# Nanobody edits against a death-on-curing family toxin

The target is a type II toxin-antitoxin system death-on-curing family toxin from Gammaproteobacteria.

Target sequence: MIDLDDLTHLTALEIRAIHDSILMGNPGLKGSRPDLSVDSLIGRIHTNLAYQPAASIAEVAALYAEVIARGHVFNDGNKRTALVCMLTFLDLNGYTLKADQNAVADQMVDLAEGKLGRQLFSTWLAPKLLSH

Starting nanobody, numbered sequentially along the chain: DVQLQESGGGSVQAGGSLTLSCTASGLVNRIIMMGWYRQAPGKERELIATITRPGFILYKDSVQGRFIITRDNTGDNTKSTVTLQMNRLKPEDTAVYYCNTLDLKDAIRTWGQGTRVTVSS

Backbone model:
């Protein structure tokens, strides 16, 4: 049983590092330029959880994906960064998403564009999570 | 700390294949991404392929379908090895290829020394 109040969360530094790795350029050189708006993504995630506590880890994972994909913090790579961050968050907390990578990518596009809501995305995620 | 041992590379004619290998040792349970960047003369270093700890794979568009990154999970938790199978090589793939890891905590990157790949027309 997982304690939703005792989850391992990503830090702003980790989100930025994942984003820099995803960019097609030289992330080492660009990664030395801090982006203060990444702190706002983590703040929004924690504020949302405090205001609207999640009922499952799938809901927390969906929140990561939504906030990062729709946050417009990065000039490029928001959807891919959101996806990798969500999967890393799940992995840190003992879960692996068992789904076709292309199917997950399609869900991320719909989530980022507002065609898919966070709650429906979490419902899609939940039966596909495998505990370690 | 993480230490990287790179191998593979060399010279081939266009259309040929090469395999790169990168083995990380040390605090490998903290690695969340591992893969390759490349740098051609006069160009910026660019991401070619990476695999995350949960198994998500990213490729640069121009190598998608030609390059295959895999993680070797043999043995125990003391090493992590990734392999880049490079097929249908083009002269444009000529570069120094660098293994890179991203550690989970502190977002620390470790770079390999680089492996030269030369593709002649």
């Amino acid at each position: 049983m997982i304690d939703l109040d005792d989850l391992t969360h990503l830090t702003a530094l980790e989100i930025r590092a994942i984003h820099d790795s995803i960019l097609m350029g030289n992330p080492g050189l660009k990664g030395s330029r801090p982006d203060l708006s990444v702190d706002s993504l983590i703040g929004r995630i924690h504020t949302n959880l405090a205001y609207q506590p999640a009922a499952s880890i799938a809901e927390v994972a969906a929140l990561y994906a939504e906030v990062i994909a729709r946050g417009h913090v990065f000039n490029d790579g928001n959807k891919r960064t959101a996806l990798v961050c969500m999967l890393t968050f799940l992995d840190l907390n003992g879960y692996t998403l068992k789904a076709d990578q292309n199917a997950v990518a399609d869900q991320m596009v719909d989530l980022a564009e507002g065609k898919l809501g966070r709650q429906l995305f979490s419902t899609w995620l939940a039966p596909k999570l495998l505990s370690h | 700390d993480v230490q990287l041992q790179e191998s593979g590379g060399g010279s081939v004619q266009a259309g040929g294949s090469l395999t790169l290998s990168c083995t990380a040792s040390g605090l490998v349970n903290r690695i969340i991404m591992m893969g390759w960047y490349r740098q051609a003369p006069g160009k910026e270093r660019e991401l070619i392929a990476t695999i995350t700890r949960p198994g998500f794979i990213l490729y640069k568009d121009s190598v998608q379908g030609r390059f295959i990154i895999t993680r070797d999970n043999t043995g125990d938790n003391t090493k992590s090895t990734v392999t880049l199978q490079m097929n249908r090589l083009k002269p444009e793939d000529t570069a120094v290829y660098y293994c890179n890891t991203l550690d989970l905590k502190d977002a620390i990157r470790t770079w390999g020394q680089g492996t030269r790949v030369t593709v002649s027309s």

All structures and effects come from comparing computed models of the complex, not from measurement.

## CDR3 and the target's helices

The first mutant changes leucine 102 to glutamine and leucine 104 to isoleucine, and is far less likely to bind, by the model. In the starting template, these CDR3 leucines rest on the target's Ala17 and Ile18, and on its Leu92, respectively. The mutant has no reliable pose, perhaps because a polar amide and a differently branched side chain suit these hydrophobic surfaces poorly.

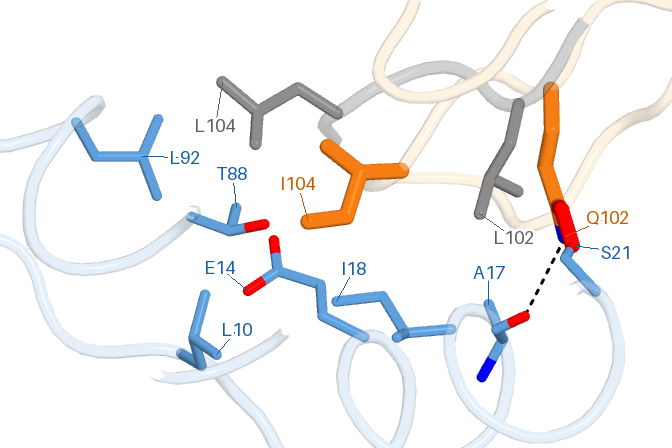
Leucine 102 to glutamine and leucine 104 to isoleucine near target Ala17, Ile18 and Leu92, with old side chains gray, new ones orange and target residues blue. The close-ups each come from a single predicted structure, whose polar contacts are dashed; the text counts only contacts that most of the models share.

Changing leucine 58 to tyrosine, leucine 102 to serine and aspartate 106 to methionine is predicted to be severely damaging. The template's Leu58 lies against target Ile22, while its Asp106 only grazes target Leu13. No dependable pose emerges. A polar residue again replaces binder Leu102, suggesting that this position needs hydrophobic bulk.

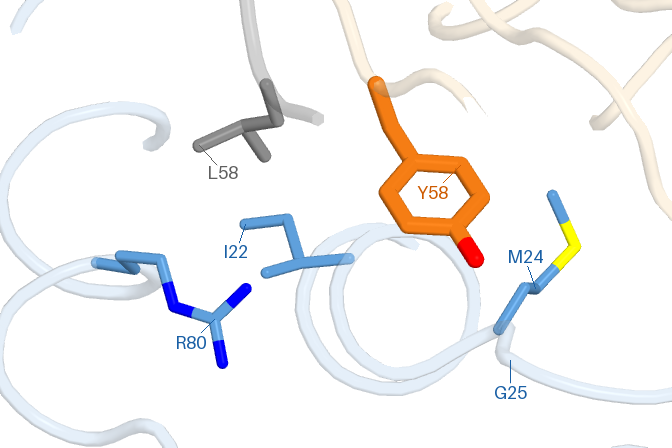
Leucine 58 to tyrosine, near target Ile22, Met24 and Arg80.

With methionine 33 to leucine, alanine 107 to threonine and arginine 109 to glutamine, the modelled interaction gets stronger. Binder residue 33, in CDR1, moves from target Ile18 and Ser21 to Val84. Thr107 extends alanine's contact with target Leu13 to Glu14 and Ala17. Gln109 stays against target Ser21 without arginine's hydrogen bonds, while framework Tyr37 gains one to that serine. Improved packing may be responsible, though no edit is isolated. This mutant becomes the template.

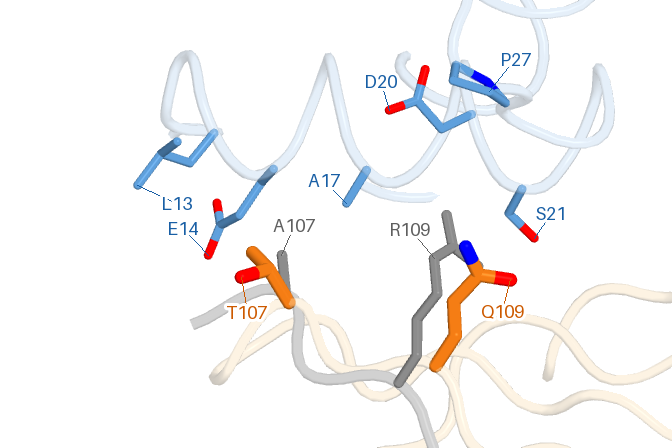
Arginine 109 to glutamine and alanine 107 to threonine, beside target Leu13, Glu14, Ala17 and Ser21.

## CDR2 and the surrounding surface

The combination of leucine 33 to methionine, phenylalanine 56 to lysine and tyrosine 59 to leucine is computed to be highly unfavorable. The template's Phe56 sits among target Leu83, Leu87, Gln101 and Val104, whereas its Tyr59 merely brushes target Arg80. The model cannot place the mutant confidently, plausibly because lysine brings a charge to a largely hydrophobic patch.

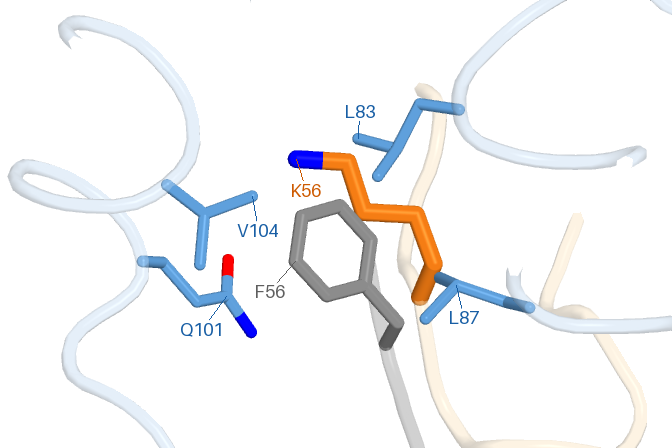
Phenylalanine 56 to lysine, among target Leu83, Leu87, Gln101 and Val104.

Glycine 55 to isoleucine, together with tyrosine 59 to histidine, is predicted to destabilize the complex. The old residues only skim target Gln101 and Arg80, and neither replacement makes lasting contact. The contacts explain little, although glycine may permit a loop shape that isoleucine resists.

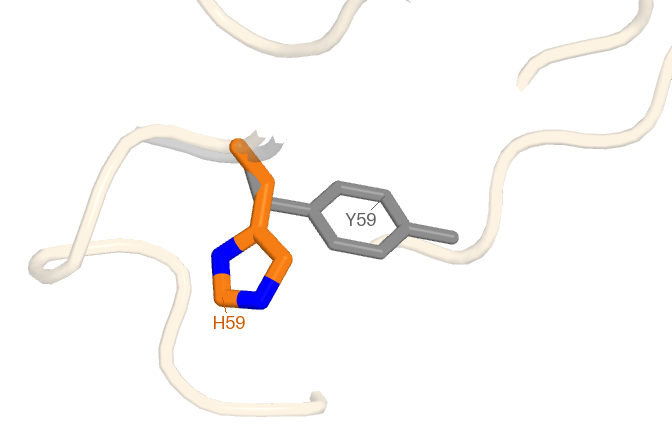
Tyrosine 59 to histidine, with no target residue close enough to draw.

A mutant carrying arginine 30 to serine and isoleucine 108 to lysine is more likely to bind, by the model. Neither position touches the target consistently, before or after, so any effect is presumably indirect. Binder Leu102 gains contact with target Ser21 and binder Leu104 with target Leu92, while Tyr37 loses a hydrogen bond to Ser21. Both edits enter the template.

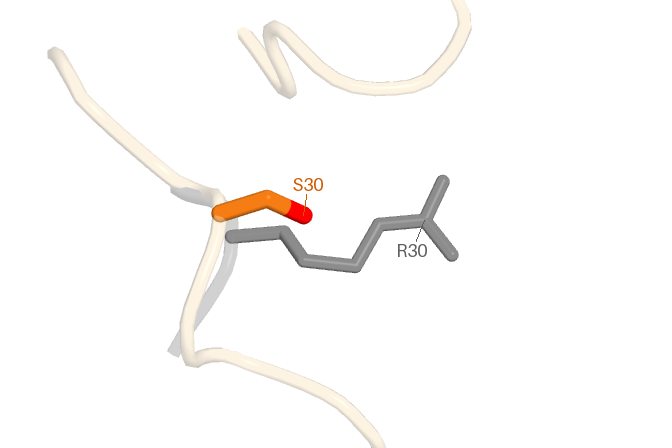
Arginine 30 to serine, with no target residue near enough to show.

The modelled interaction gets weaker with leucine 33 to threonine, leucine 58 to aspartate and threonine 107 to valine. In a shifted pose, Thr33 leaves target Val84 to hydrogen-bond with Ser21, and Asp58 gives up target Ile22 for Met24 and a salt bridge with Arg80. Val107 retains only target Leu13. The new polar bonds apparently do not repay the lost packing.

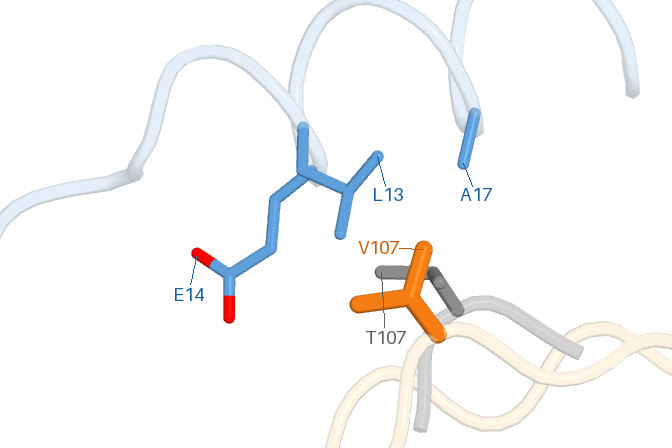
Threonine 107 to valine, beside target Leu13, Glu14 and Ala17.

Changing proline 54 to valine, phenylalanine 56 to asparagine and glutamine 109 to phenylalanine is predicted to destabilize the complex greatly. The pose moves, with Val54 adding target His132 to proline's contacts and Phe109 spreading over target Ala17, Asp20, Ser21 and Pro27. Asn56 hydrogen-bonds to the target's Leu97 backbone but keeps only Leu87 of the ring's former partners. A small amide probably cannot cover that patch.

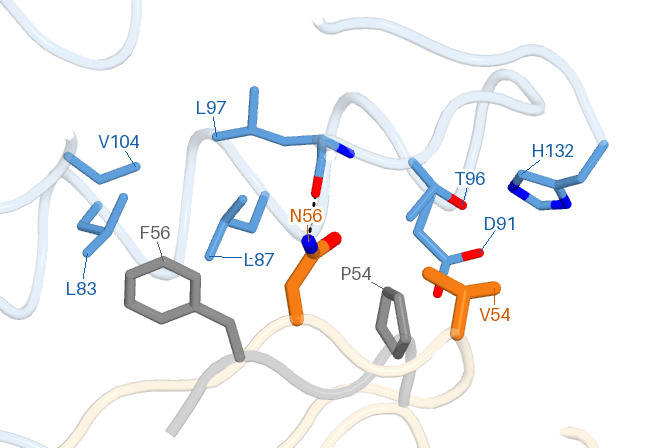
Phenylalanine 56 to asparagine and proline 54 to valine, near target Leu87, Asp91, Thr96 and Leu97.

Proline 54 to threonine with glutamine 109 to arginine is predicted to be tolerated, with essentially no change. Thr54 lies against target Asp91 and Thr96 as proline does, while Arg109 trades glutamine's packing on target Ser21 for glancing contact with Asp20 and Ser21. Proline's ring appears dispensable, but the template is retained.

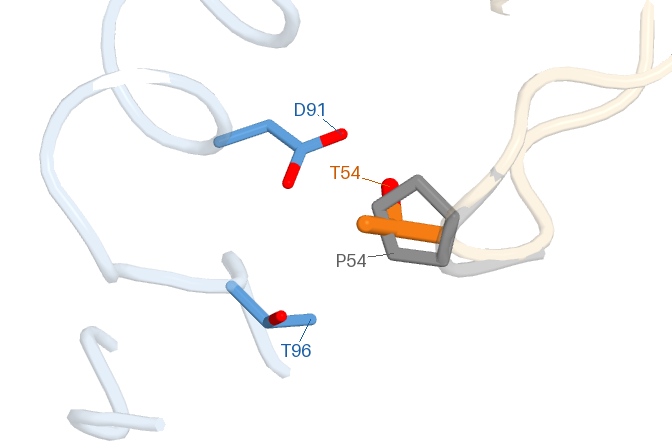
Proline 54 to threonine, beside target Asp91 and Thr96.

A mutant with arginine 53 to valine, glycine 55 to leucine and phenylalanine 56 to histidine is much less likely to bind, by the model. Valine cannot reproduce Arg53's salt bridge with target Asp91, leucine adds bulk near target Gln101, and histidine is a smaller, more polar ring. Any of these could explain why no trustworthy pose appears.

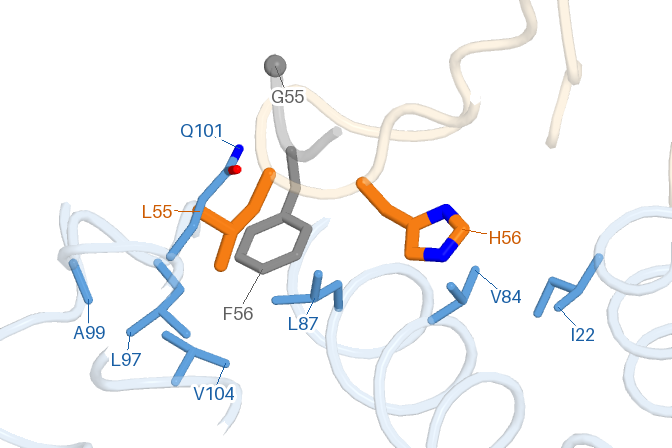
Phenylalanine 56 to histidine and glycine 55 to leucine, near target Leu87, Gln101 and Val104.

## The surfaces around target Glu14 and Gln101

Together, leucine 33 to valine, isoleucine 57 to valine and leucine 104 to isoleucine are computed to be unfavorable. Val33 loses target Val84, and Ile104 keeps target Glu14 and Ile18 but loses Leu92. Val57 preserves the backbone hydrogen bond to target Gln101. Side chains that branch near the backbone may lack leucine's reach at 33 and 104.

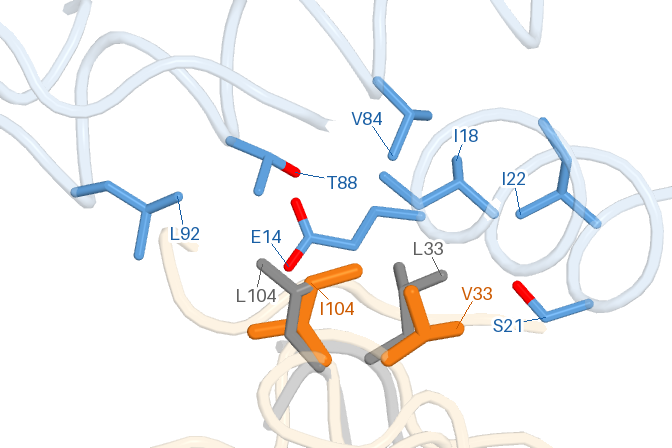
Leucine 104 to isoleucine and leucine 33 to valine, near target Ile18, Val84 and Leu92.

The modelled interaction becomes far weaker with leucine 104 to arginine and glutamine 109 to phenylalanine. Arg104 forms a salt bridge with target Glu14 and a hydrogen bond to the His9 backbone, but leaves Ile18. Phe109 moves off target Ser21 onto Pro27 and Gly28. The binder shifts, losing its contacts with target Ile22 and Val84 through Leu47 and Leu33, which suggests the larger side chains do not fit the template's pose.

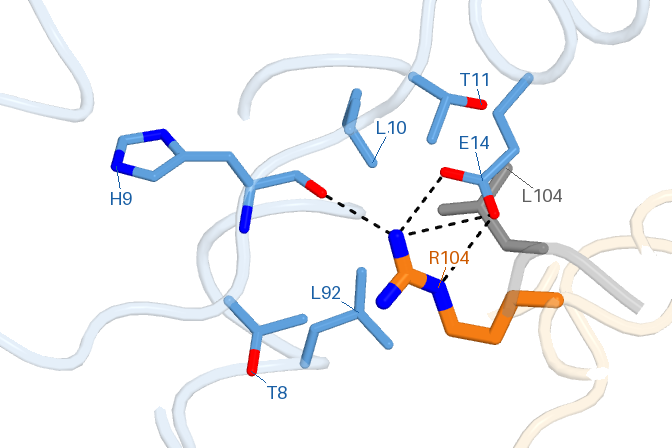
Leucine 104 to arginine near target His9, Glu14 and Leu92, with the old binder laid onto the new pose.

Proline 54 to threonine, isoleucine 57 to methionine and aspartate 106 to threonine are jointly predicted to be advantageous. Thr54 maintains contact with target Asp91 and Thr96, and position 106 remains without a stable partner. Met57 keeps the backbone hydrogen bond to target Gln101 and now also packs against it. Methionine's flexible reach is a plausible, though unisolated, cause. All three edits join the template.

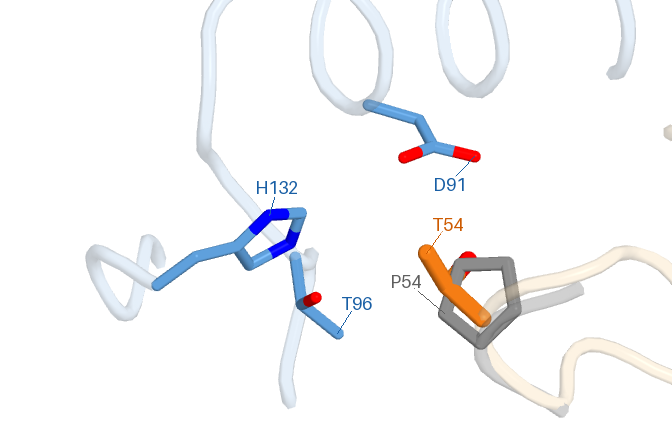
Proline 54 to threonine, near target Asp91, Thr96 and His132.

Changing leucine 104 to glycine, threonine 107 to glycine and glutamine 109 to leucine is predicted to be very damaging. The glycines surrender the packing on target Leu13, Ile18 and Leu92 and only brush Glu14 and Ala17, while Leu109 scarcely reaches target Ser21. Removing side chains probably leaves these helices uncovered and loosens CDR3.

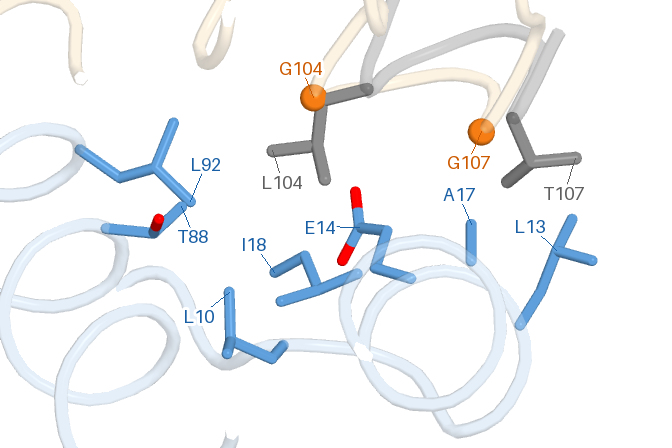
Leucine 104 to glycine and threonine 107 to glycine, near target Leu13, Glu14, Ile18 and Leu92.

With methionine 57 to isoleucine and leucine 104 to threonine, the mutant is less likely to bind, by the model. Ile57 holds the backbone hydrogen bond but no longer packs against target Gln101. Thr104 loses target Ile18 and Leu92 and only skims Glu14 and Thr88, seemingly too short and polar to stand in for leucine.

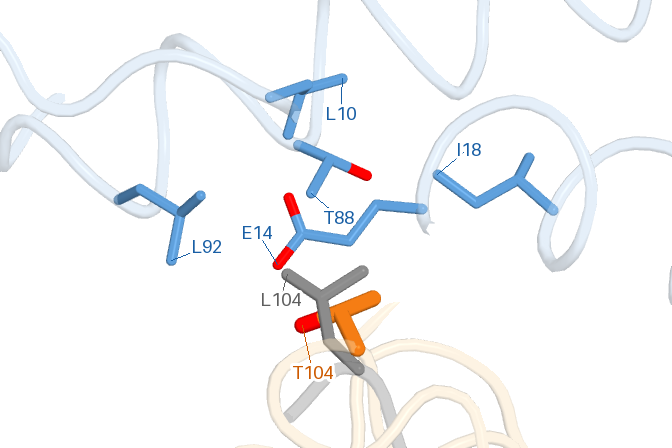
Leucine 104 to threonine, near target Glu14, Ile18, Thr88 and Leu92.

## The interface as a whole

The best design carries Ser30, Leu33, Thr54, Met57, Thr106, Thr107, Lys108 and Gln109. It has a confidently modelled interface and is predicted to be far more likely to bind than the starting nanobody.

Final sequence: DVQLQESGGGSVQAGGSLTLSCTASGLVNSIILMGWYRQAPGKERELIATITRTGFMLYKDSVQGRFIITRDNTGDNTKSTVTLQMNRLKPEDTAVYYCNTLDLKTTKQTWGQGTRVTVSS

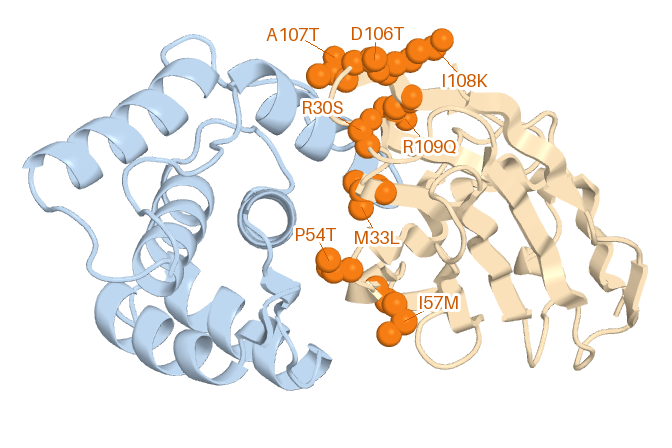
The final complex, with the target pale blue, the binder pale orange and side chains that differ from the start as orange spheres.

Because edits came in groups, individual preferences remain inferences. The predictions favor hydrophobic coverage of the target's helices: binder Phe56 against Leu83, Leu87 and Val104, binder Leu102 against Ala17 and Ile18, binder Leu104 between Ile18 and Leu92, and binder Leu33 against Val84. They also favor Thr107 along target Leu13, Glu14 and Ala17, Arg53 paired with target Asp91, and Met57 against target Gln101. Binder position 54 accepts proline or threonine, and 109 accepts glutamine or arginine.

The predictions disfavor polar replacements at binder positions 56 and 102, every tested alternative to leucine at 104, bulk at 55 and phenylalanine at 109. In these models, a new salt bridge or hydrogen bond does not compensate for displacing the hydrophobic contacts.